Client: The target is a glutaredoxin domain-containing protein from Nitrospinota, and the binder is an antibody Fv, each chain numbered in sequence from its own first residue.
Target: MTINIEILTKKDCCLCDDAKAIVERVLPDYHATLTLTDIESDPVLFESYKKRIPVVRINGEESFVYKTHETTLRKKLDKLV
Starting antibody, HC and LC: VH: QVQLVQSGAEVKKPGASVKVSCKASGYTLTKRSFHWVRQAPGQGLEYMGWISFKSGGTNYAQKFQGRVTMTRDTSISTVYMEVRRLRSDDTAVYYCATNYGRRDVWGQGTLVTVSS VL: DIVMTQSPSSLSASVGDRVTITCRASQNINKNLHWYQHEPGKAPKLLIYAASKLPGGVTSRFSGSGSGTDFTLTISTLQPEDFATYYCLQGYIMPPTFGGGTKVDIK

Folding the sequences together gives this model.
Amino acid sequence: MTINIEILTKKDCCLCDDAKAIVERVLPDYHATLTLTDIESDPVLFESYKKRIPVVRINGEESFVYKTHETTLRKKLDKLV
Amino acid sequence: QVQLVQSGAEVKKPGASVKVSCKASGYTLTKRSFHWVRQAPGQGLEYMGWISFKSGGTNYAQKFQGRVTMTRDTSISTVYMEVRRLRSDDTAVYYCATNYGRRDVWGQGTLVTVSS
Amino acid sequence: DIVMTQSPSSLSASVGDRVTITCRASQNINKNLHWYQHEPGKAPKLLIYAASKLPGGVTSRFSGSGSGTDFTLTISTLQPEDFATYYCLQGYIMPPTFGGGTKVDIK
Repeated sequence: MTINIEILTKKDCCLCDDAKAIVERVLPDYHATLTLTDIESDPVLFESYKKRIPVVRINGEESFVYKTHETTLRKKLDKLV
Repeated sequence: QVQLVQSGAEVKKPGASVKVSCKASGYTLTKRSFHWVRQAPGQGLEYMGWISFKSGGTNYAQKFQGRVTMTRDTSISTVYMEVRRLRSDDTAVYYCATNYGRRDVWGQGTLVTVSS
Repeated sequence: DIVMTQSPSSLSASVGDRVTITCRASQNINKNLHWYQHEPGKAPKLLIYAASKLPGGVTSRFSGSGSGTDFTLTISTLQPEDFATYYCLQGYIMPPTFGGGTKVDIK
């Protein structure tokens, strides 16, 4: 089916916006799906991640915390194809 | 060279549960996710969710949240999908799929029939 | 969820015909649109990924185009093995969602 990229994010998060922009730029080049998970939607999730966002996961495995790098992201995705 | 082989057809009564297996043969990279898709008779394809093979993390389509559980056994290269509290409208062919080499690999499908 | 509206729901065509199928997304999905062929009794087969890219082993009779919300699958010269149901799938926002399908039948 697809490579799954998940971003744990919240509103008013500049680094989260940056991560989303990078991932959205990369997605068209891969058979991949993006999931945006709002940590404010669940109190347990918020407490776990409020000081540790954004988190970018590839197929359920954490690949980036705070900053996302496009070249590294492509390199990780290329290994999945 | 990669194949996904699913468990055989099942007949269940309403209220029961069904657990379908999907075994990867050949070499499957542990960094893959496995997806489940179903098709009820006369209907289109319906996406159910996915599981990360390595971490066991899951994400379910909202329609199935609370009734579906996906698990995996890394020692035998197998993923599982369980549907609980079956209803007659859960009658469908259930497919597992993964991404390999920029193309899909699909299981052969498992017919689950729910009837009284 | 993102709704995928596929058109037409069915069509009849002859071998040699050019067939065009459309898919519309309820919101912008960039190029995250995939096309599947599904024959009864077989697993679905990926034909086009990322709106326009062909995976290995797929004949160039199939082509895809579009970006944003409007997408098209074209079969340039229909062959006997192409009589099937075709589905679009958006993979942009979880959960991925299929269109309702287009059944291509022998005229």
All the binding effects we discuss are predicted by computer, as are the structures; none is measured in a laboratory.

Client: The first round makes three changes, HC D104A + LC N32E + LC G91S. In the reference, the HC D104 side chain H-bonds to the backbone of target M1, LC N32 packs against target L27, and the LC G91 backbone H-bonds to target T33. True or false: this variant is predicted to outperform the reference.

Consultant: False. It is predicted to underperform by a wide margin, so the starting design stays the reference. The model finds no reliable placement for the variant, so there are no new contacts to read. A104 cannot replace the polar, charged group of D104, which may contribute, but the round doesn't separate the three changes.

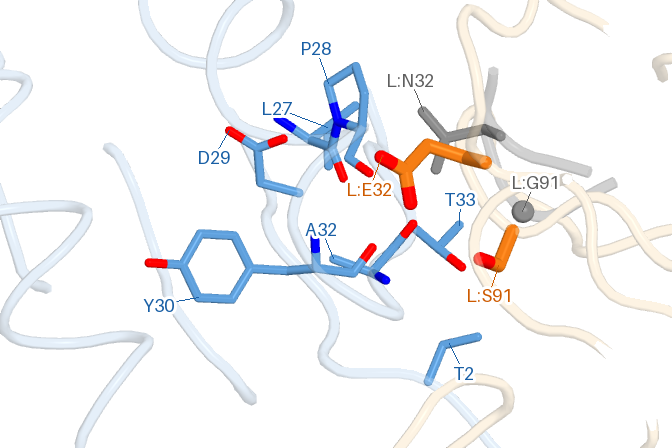
LC N32E and LC G91S, laid onto the earlier design's pose near target T2, L27, P28, D29, Y30, A32 and T33, with old side chains gray, new ones orange and target residues blue. In every panel, a dashed line is a polar contact in that particular model; the text counts only contacts that most of the models share.

Client: Next is LC N32H alone. N32 sits in CDR-L1 and packs against target L27. Where is the variant predicted to stand relative to the reference?

Consultant: About level, so the reference is unchanged. H32 still packs against target L27. Nearby, LC Y92 loses its packing on target E24 and L27, and LC M94 loses a backbone H-bond with target L34. Keeping the L27 contact may help offset those losses.

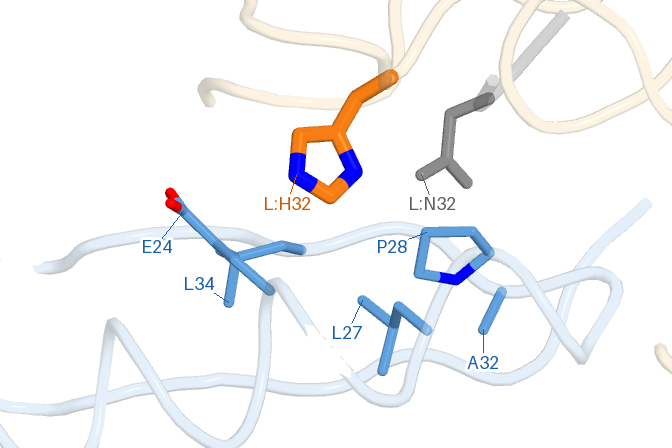
LC N32H near target E24, L27, P28, A32 and L34.

Client: This round combines HC R32Y + LC G91Y + LC M94A. The R32 side chain H-bonds to the backbone of target L80 and packs there. G91 offers only backbone H-bonds to target T33. M94 pairs backbone to backbone with target L34 and packs on target T35. How is the variant predicted to bind compared with the reference?

Consultant: More tightly, and it becomes the new reference. Y91 now packs across target T2, H31 and A32 while its backbone still H-bonds to T33. A94 keeps both M94 contacts, and HC Y32 keeps the packing on L80 but not the H-bond. The aromatic surface added at LC 91 is a plausible source of the gain, though the three changes are not tested apart.

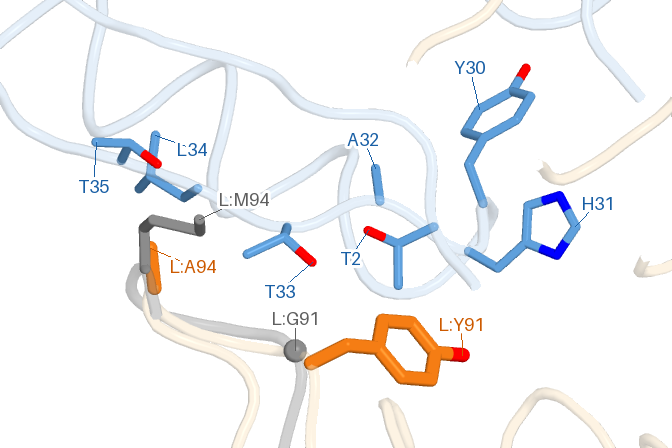
LC G91Y and LC M94A near target T2, Y30, H31, A32, T33, L34 and T35.

Client: Now HC S33A. In the reference, the S33 side chain H-bonds to target N4 and N59. Can I order it without worrying about losing predicted binding?

Consultant: Yes, predicted binding should hold roughly steady, though the reference stays as it is. A33 gives up both H-bonds but packs on target N59, and HC W50 now packs there too. That nonpolar contact probably compensates for the lost polar ones.

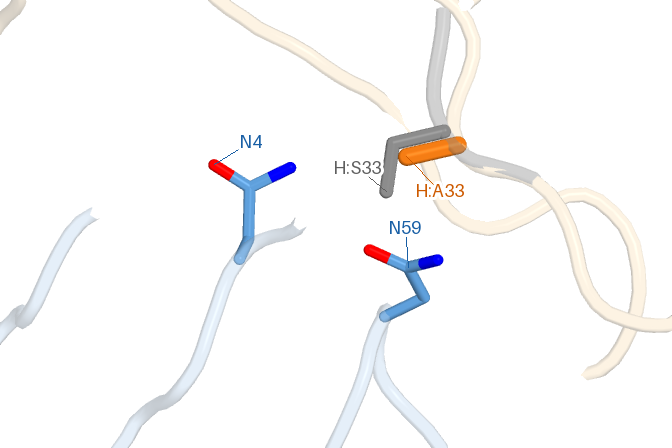
HC S33A near target N4 and N59.

Client: The next round is HC G57E + LC N30Y + LC Y91G. G57 has no steady target contact, N30 only grazes target P28, and Y91 packs on target T2, H31 and A32 with a backbone H-bond to T33. True or false: the variant is predicted to outperform the reference.

Consultant: False; the two are predicted to roughly tie, and the reference stays. HC E57 forms a salt bridge with target R57 but also sits near target E6, a like charge. LC Y30 finds no steady contact, and G91 keeps only backbone H-bonds to T33. The new salt bridge may offset the lost aromatic packing, but the round cannot show that.

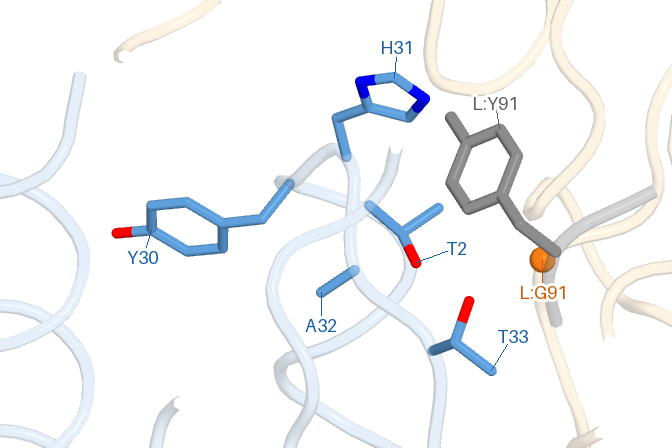
LC Y91G near target T2, Y30, H31, A32 and T33.

Client: Then HC Y32H + LC N32T + LC I93F. HC Y32 packs on target L80, the LC N32 side chain H-bonds to the backbone of target A32, and LC I93 packs on target L34. Where is this variant predicted to stand?

Consultant: Roughly level with the reference, which is kept. HC H32 only brushes target N59 and L80. LC T32 trades its H-bond for packing on target L27 and P28, and F93 covers target L34 and L36. The added nonpolar contact on the light-chain side plausibly balances what the heavy chain loses.

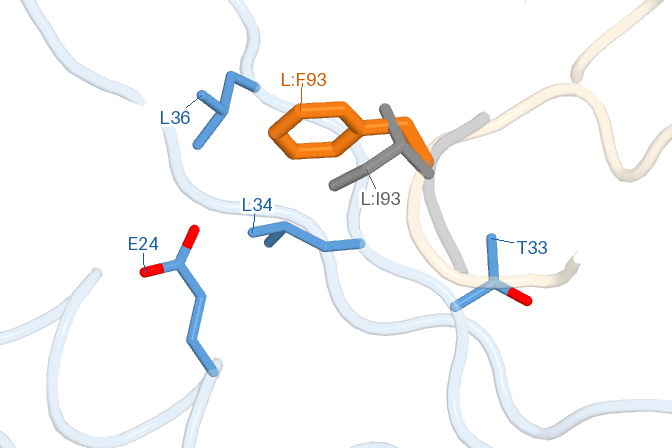
LC I93F near target E24, T33, L34 and L36.

Client: Next, HC S55D alone. S55 is in CDR-H2 and makes only slight contact with target G60. How is the variant predicted to bind compared with the reference?

Consultant: About as the reference does, so nothing is carried forward. D55 packs on target G60, and so does HC K54. In exchange, K54 loses its salt bridge with target E61, and HC S52 loses an H-bond to the backbone of target N59. Closer packing for lost polar contacts looks like an even trade.

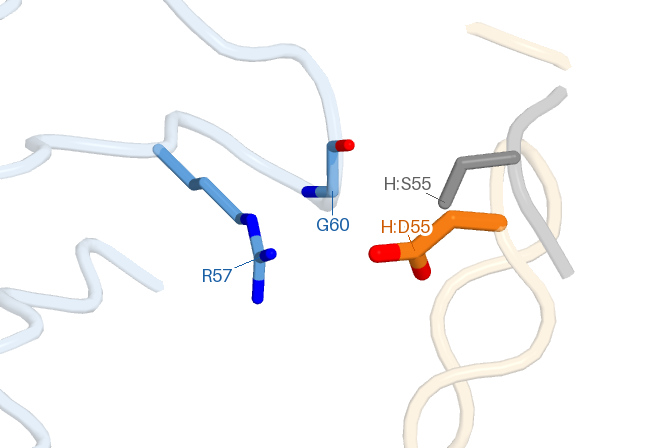
HC S55D near target R57 and G60.

Client: HC D104E keeps the charge and lengthens the side chain. D104 H-bonds to the backbone of target M1 and packs on it. Can I order this one without worrying about predicted binding?

Consultant: No, predicted binding likely drops sharply, and the reference stays. The model gives E104 no dependable placement, so there are no contacts to compare. With the charge unchanged, the extra length is the likely problem.

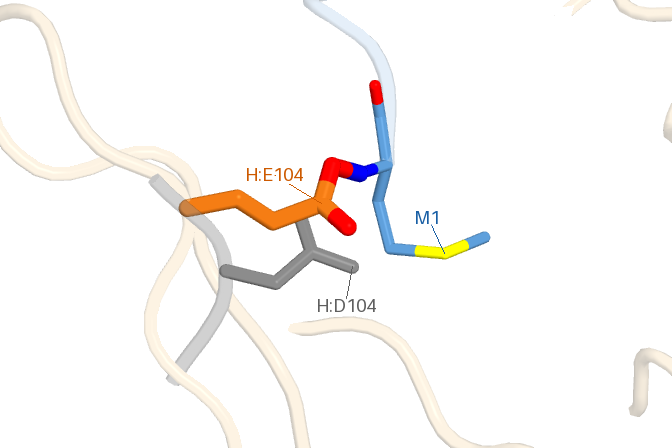
HC D104E near target M1.

Client: The next round pairs HC S55N + LC N32S. S55 only skims target G60, while the LC N32 side chain H-bonds to the backbone of target A32. True or false: the variant is predicted to outperform the reference.

Consultant: True, it is predicted to outperform it, and it becomes the new reference. The N55 side chain H-bonds to the backbone of target G60 and packs there. LC S32 makes only light contact with target L27 and P28, while LC Y92 gains packing on target E24. The K54 salt bridge with E61 is lost here as well. N55's neutral polar group may account for some of the gain, but the pair is not separated.

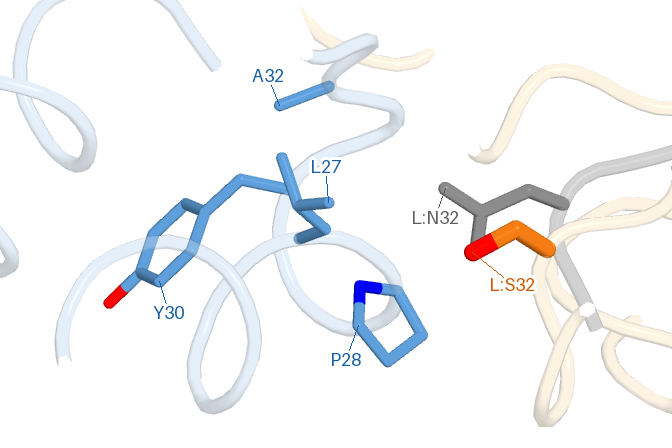
LC N32S near target L27, P28, Y30 and A32.

Client: Now HC T98M + HC D104Y. T98 lightly touches target M1; D104 H-bonds to the M1 backbone and packs on M1. Where is the variant predicted to stand?

Consultant: Far behind the reference, which is retained. Neither new residue can be placed reliably. Both are bulkier than what they replace, and Y104 also loses the negative charge, so crowding or the lost charge could be to blame; the round cannot say which change matters more.

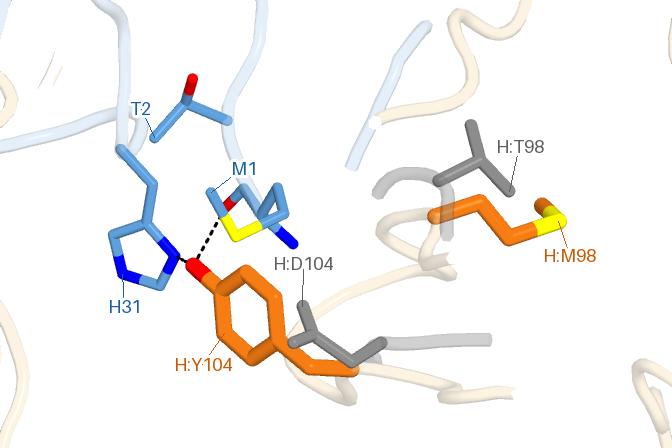
HC D104Y and HC T98M near target M1, T2 and H31.

Client: Three heavy-chain changes come next: HC H35Y + HC A97R + HC G101S. H35 packs on target M1, and its side chain H-bonds to the backbone of target T2. A97 lightly touches M1, and G101 grazes target H31, L80 and V81. How is the variant predicted to bind?

Consultant: Far more weakly than the reference, which stays. Again the model settles on no trustworthy arrangement. All three side chains are larger, and R97 adds charge beside the nonpolar M1, so poor fit is a reasonable guess, without assigning blame to any one change.

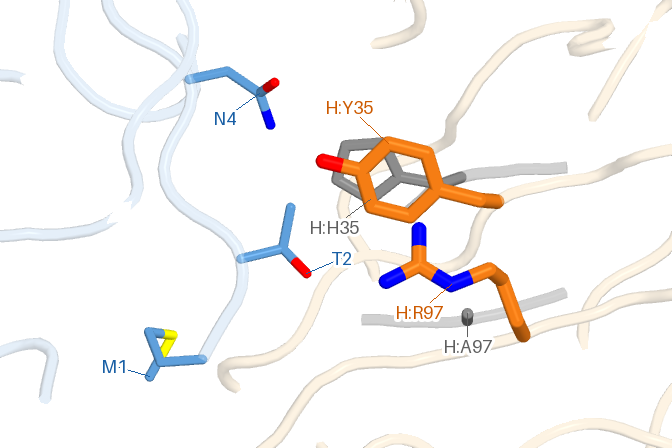
HC H35Y and HC A97R near target M1, T2 and N4.

Client: The next change is HC Y32R alone. Y32 packs on target L80. Can I order it without worrying about predicted binding?

Consultant: Yes, predicted binding should improve, and this is the new reference. The R32 side chain packs on L80 and also H-bonds to its backbone. HC K31 gains a salt bridge with target E61, and HC R102 H-bonds to the backbone of target D29. A side chain that adds polar contact while keeping the packing likely suits this spot better.

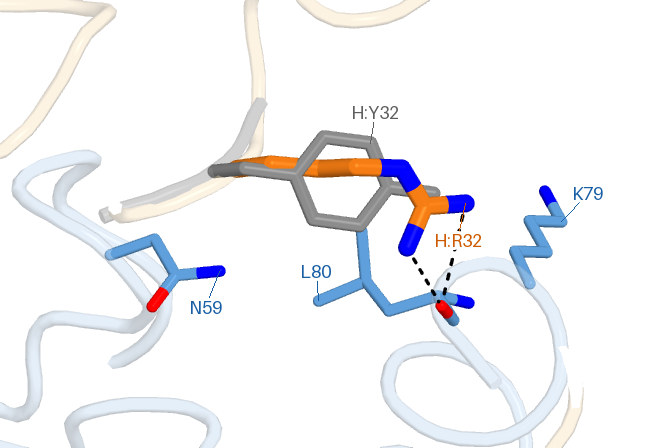
HC Y32R near target N59, K79 and L80.

Client: LC Y91A is the next round. Y91 packs on target T2, P28 and H31, its side chain H-bonds to the P28 backbone, and its own backbone H-bonds to T33. True or false: the variant is predicted to outperform the reference.

Consultant: False, it is predicted to underperform badly, and the reference stays. A91 only grazes target T2, A32, T33 and L34. Alanine has neither the aromatic ring nor the polar group of tyrosine, which probably explains much of the drop.

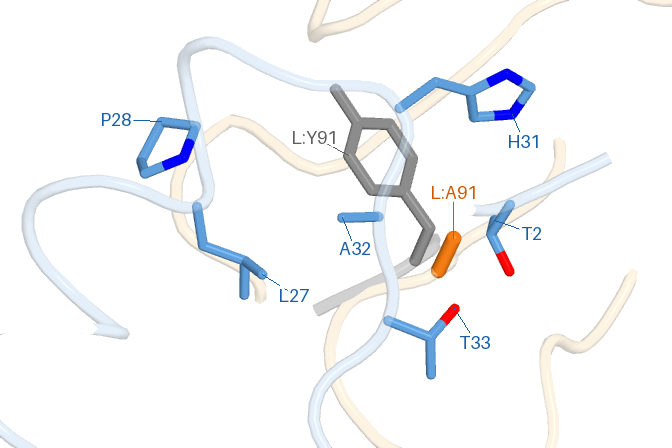
LC Y91A near target T2, L27, P28, H31, A32 and T33.

Client: Then HC N99Q + LC I93L. N99 packs on target T2 and H-bonds to target H31; I93 packs on target L34. Where is the variant predicted to stand?

Consultant: Ahead of the reference, and it replaces it. Q99 packs on target M1, I3 and H31, and L93 keeps the L34 contact. HC W50 and S52 lose H-bonds to target N4 and the N59 backbone. Glutamine's longer side chain may reach more of the surface, but the two changes are not tested separately.

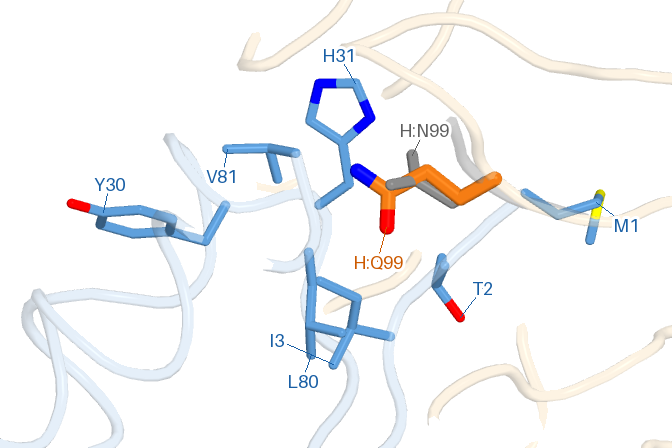
HC N99Q near target M1, T2, I3, Y30, H31, L80 and V81.

Client: The following round is LC S32N alone. S32 makes only faint contact with target L27 and P28. How is the variant predicted to bind?

Consultant: Much more weakly than the reference, which stays. That is surprising locally, because N32 packs on P28 and H-bonds to the A32 backbone. Elsewhere, HC K31 loses packing on target L80, HC N55 on G60 and LC K31 on P28. Those losses may matter, but the contacts don't fully explain so large a drop.

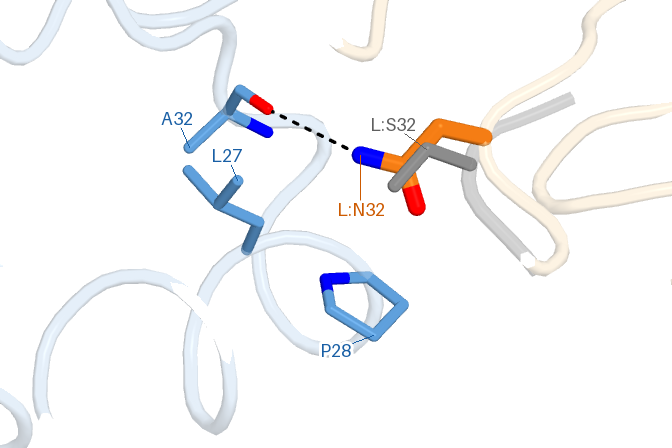
LC S32N near target L27, P28 and A32.

Client: Next, HC Q99N + LC Y91G. Q99 packs on target M1, I3 and H31. Y91 packs on target T2, P28 and H31, with H-bonds to the P28 backbone and to T33. Can I order this pair without worrying about predicted binding?

Consultant: No, predicted binding likely falls far below the reference, which is kept. N99 barely meets target M1 and L80, and G91 retains only its backbone H-bond to T33. Both side chains shrink, so lost contact surface is the likely cause, shared in unknown proportion.

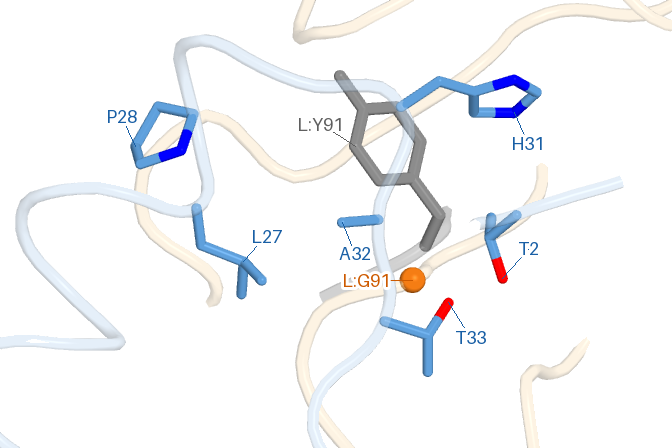
LC Y91G near target T2, L27, P28, H31, A32 and T33.

Client: Then HC H35G + HC R102T + LC Y49D. H35 packs on target M1 and T2 and H-bonds to the T2 backbone. R102 H-bonds to the D29 backbone and packs on target V81. Y49 packs on target H31. True or false: the variant is predicted to outperform the reference.

Consultant: False, it is predicted to underperform by a wide margin, and the reference stands. G35 scarcely touches M1, and T102 shifts to packing on H31. D49 packs on H31 and H-bonds to it, which evidently isn't enough. Losing the larger H35 and R102 side chains probably hurts, though the round doesn't rank the changes.

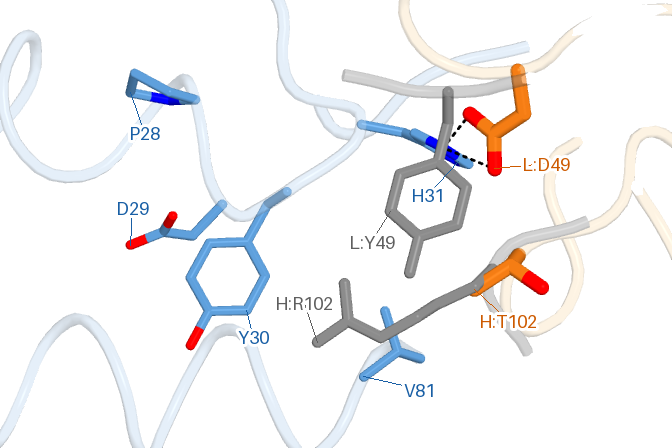
HC R102T and LC Y49D near target P28, D29, Y30, H31 and V81.

Client: Which design is the overall best, then?

Consultant: The reference set by HC N99Q + LC I93L, predicted to bind far better than the start. Relative to the start it carries HC S55N and N99Q, and LC N32S, G91Y, I93L and M94A; HC 32 is back to its original arginine.
Final antibody, HC and LC: VH: QVQLVQSGAEVKKPGASVKVSCKASGYTLTKRSFHWVRQAPGQGLEYMGWISFKNGGTNYAQKFQGRVTMTRDTSISTVYMEVRRLRSDDTAVYYCATQYGRRDVWGQGTLVTVSS VL: DIVMTQSPSSLSASVGDRVTITCRASQNINKSLHWYQHEPGKAPKLLIYAASKLPGGVTSRFSGSGSGTDFTLTISTLQPEDFATYYCLQYYLAPPTFGGGTKVDIK

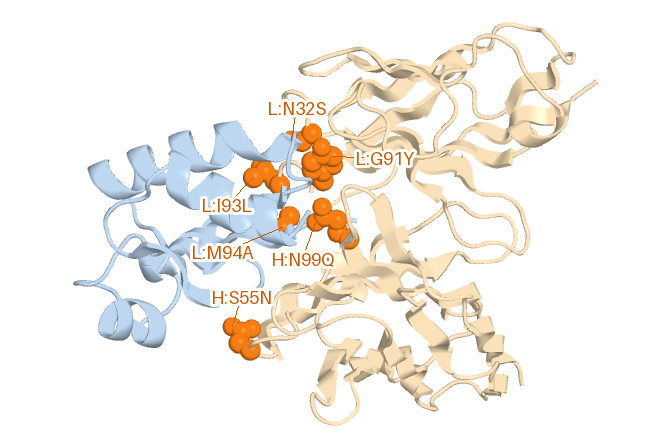
The whole final complex, with the target pale blue, the binder pale orange and the side chains that differ from the start shown as orange spheres.

Client: What does this target want from a binder?

Consultant: At the target's M1 and T2, the predictions favor keeping HC D104. Glutamate alone fails there, and alanine and tyrosine fail in combinations. HC H35 also looks worth keeping, since tyrosine and glycine both appear in failed groups.

Near target L80, HC 32 favors arginine, which packs and H-bonds; it beats tyrosine in a direct swap. Around target N59 and G60, HC 33 tolerates serine or alanine, and HC 55 favors neutral, polar asparagine over serine, although that gain is shared with LC N32S. Aspartate at HC 55 merely ties with serine. At HC 99, glutamine is favored over asparagine, but only from paired changes.

On the light chain, LC 91 favors a large aromatic side chain with a polar group, as in tyrosine, against target T2, P28 and H31. Alanine alone is costly there; glycine ties in one early group and fails in a later one, so the cost seems to depend on the rest of the design. LC 32 favors small serine in the final setting, where asparagine does badly for reasons the contacts leave partly open. LC 93 wants a nonpolar side chain against target L34, and alanine suffices at LC 94, where the backbone does the pairing.

What to avoid, on these predictions, is altering HC D104, trimming LC Y91, or removing HC H35, HC R102 and LC Y49 together.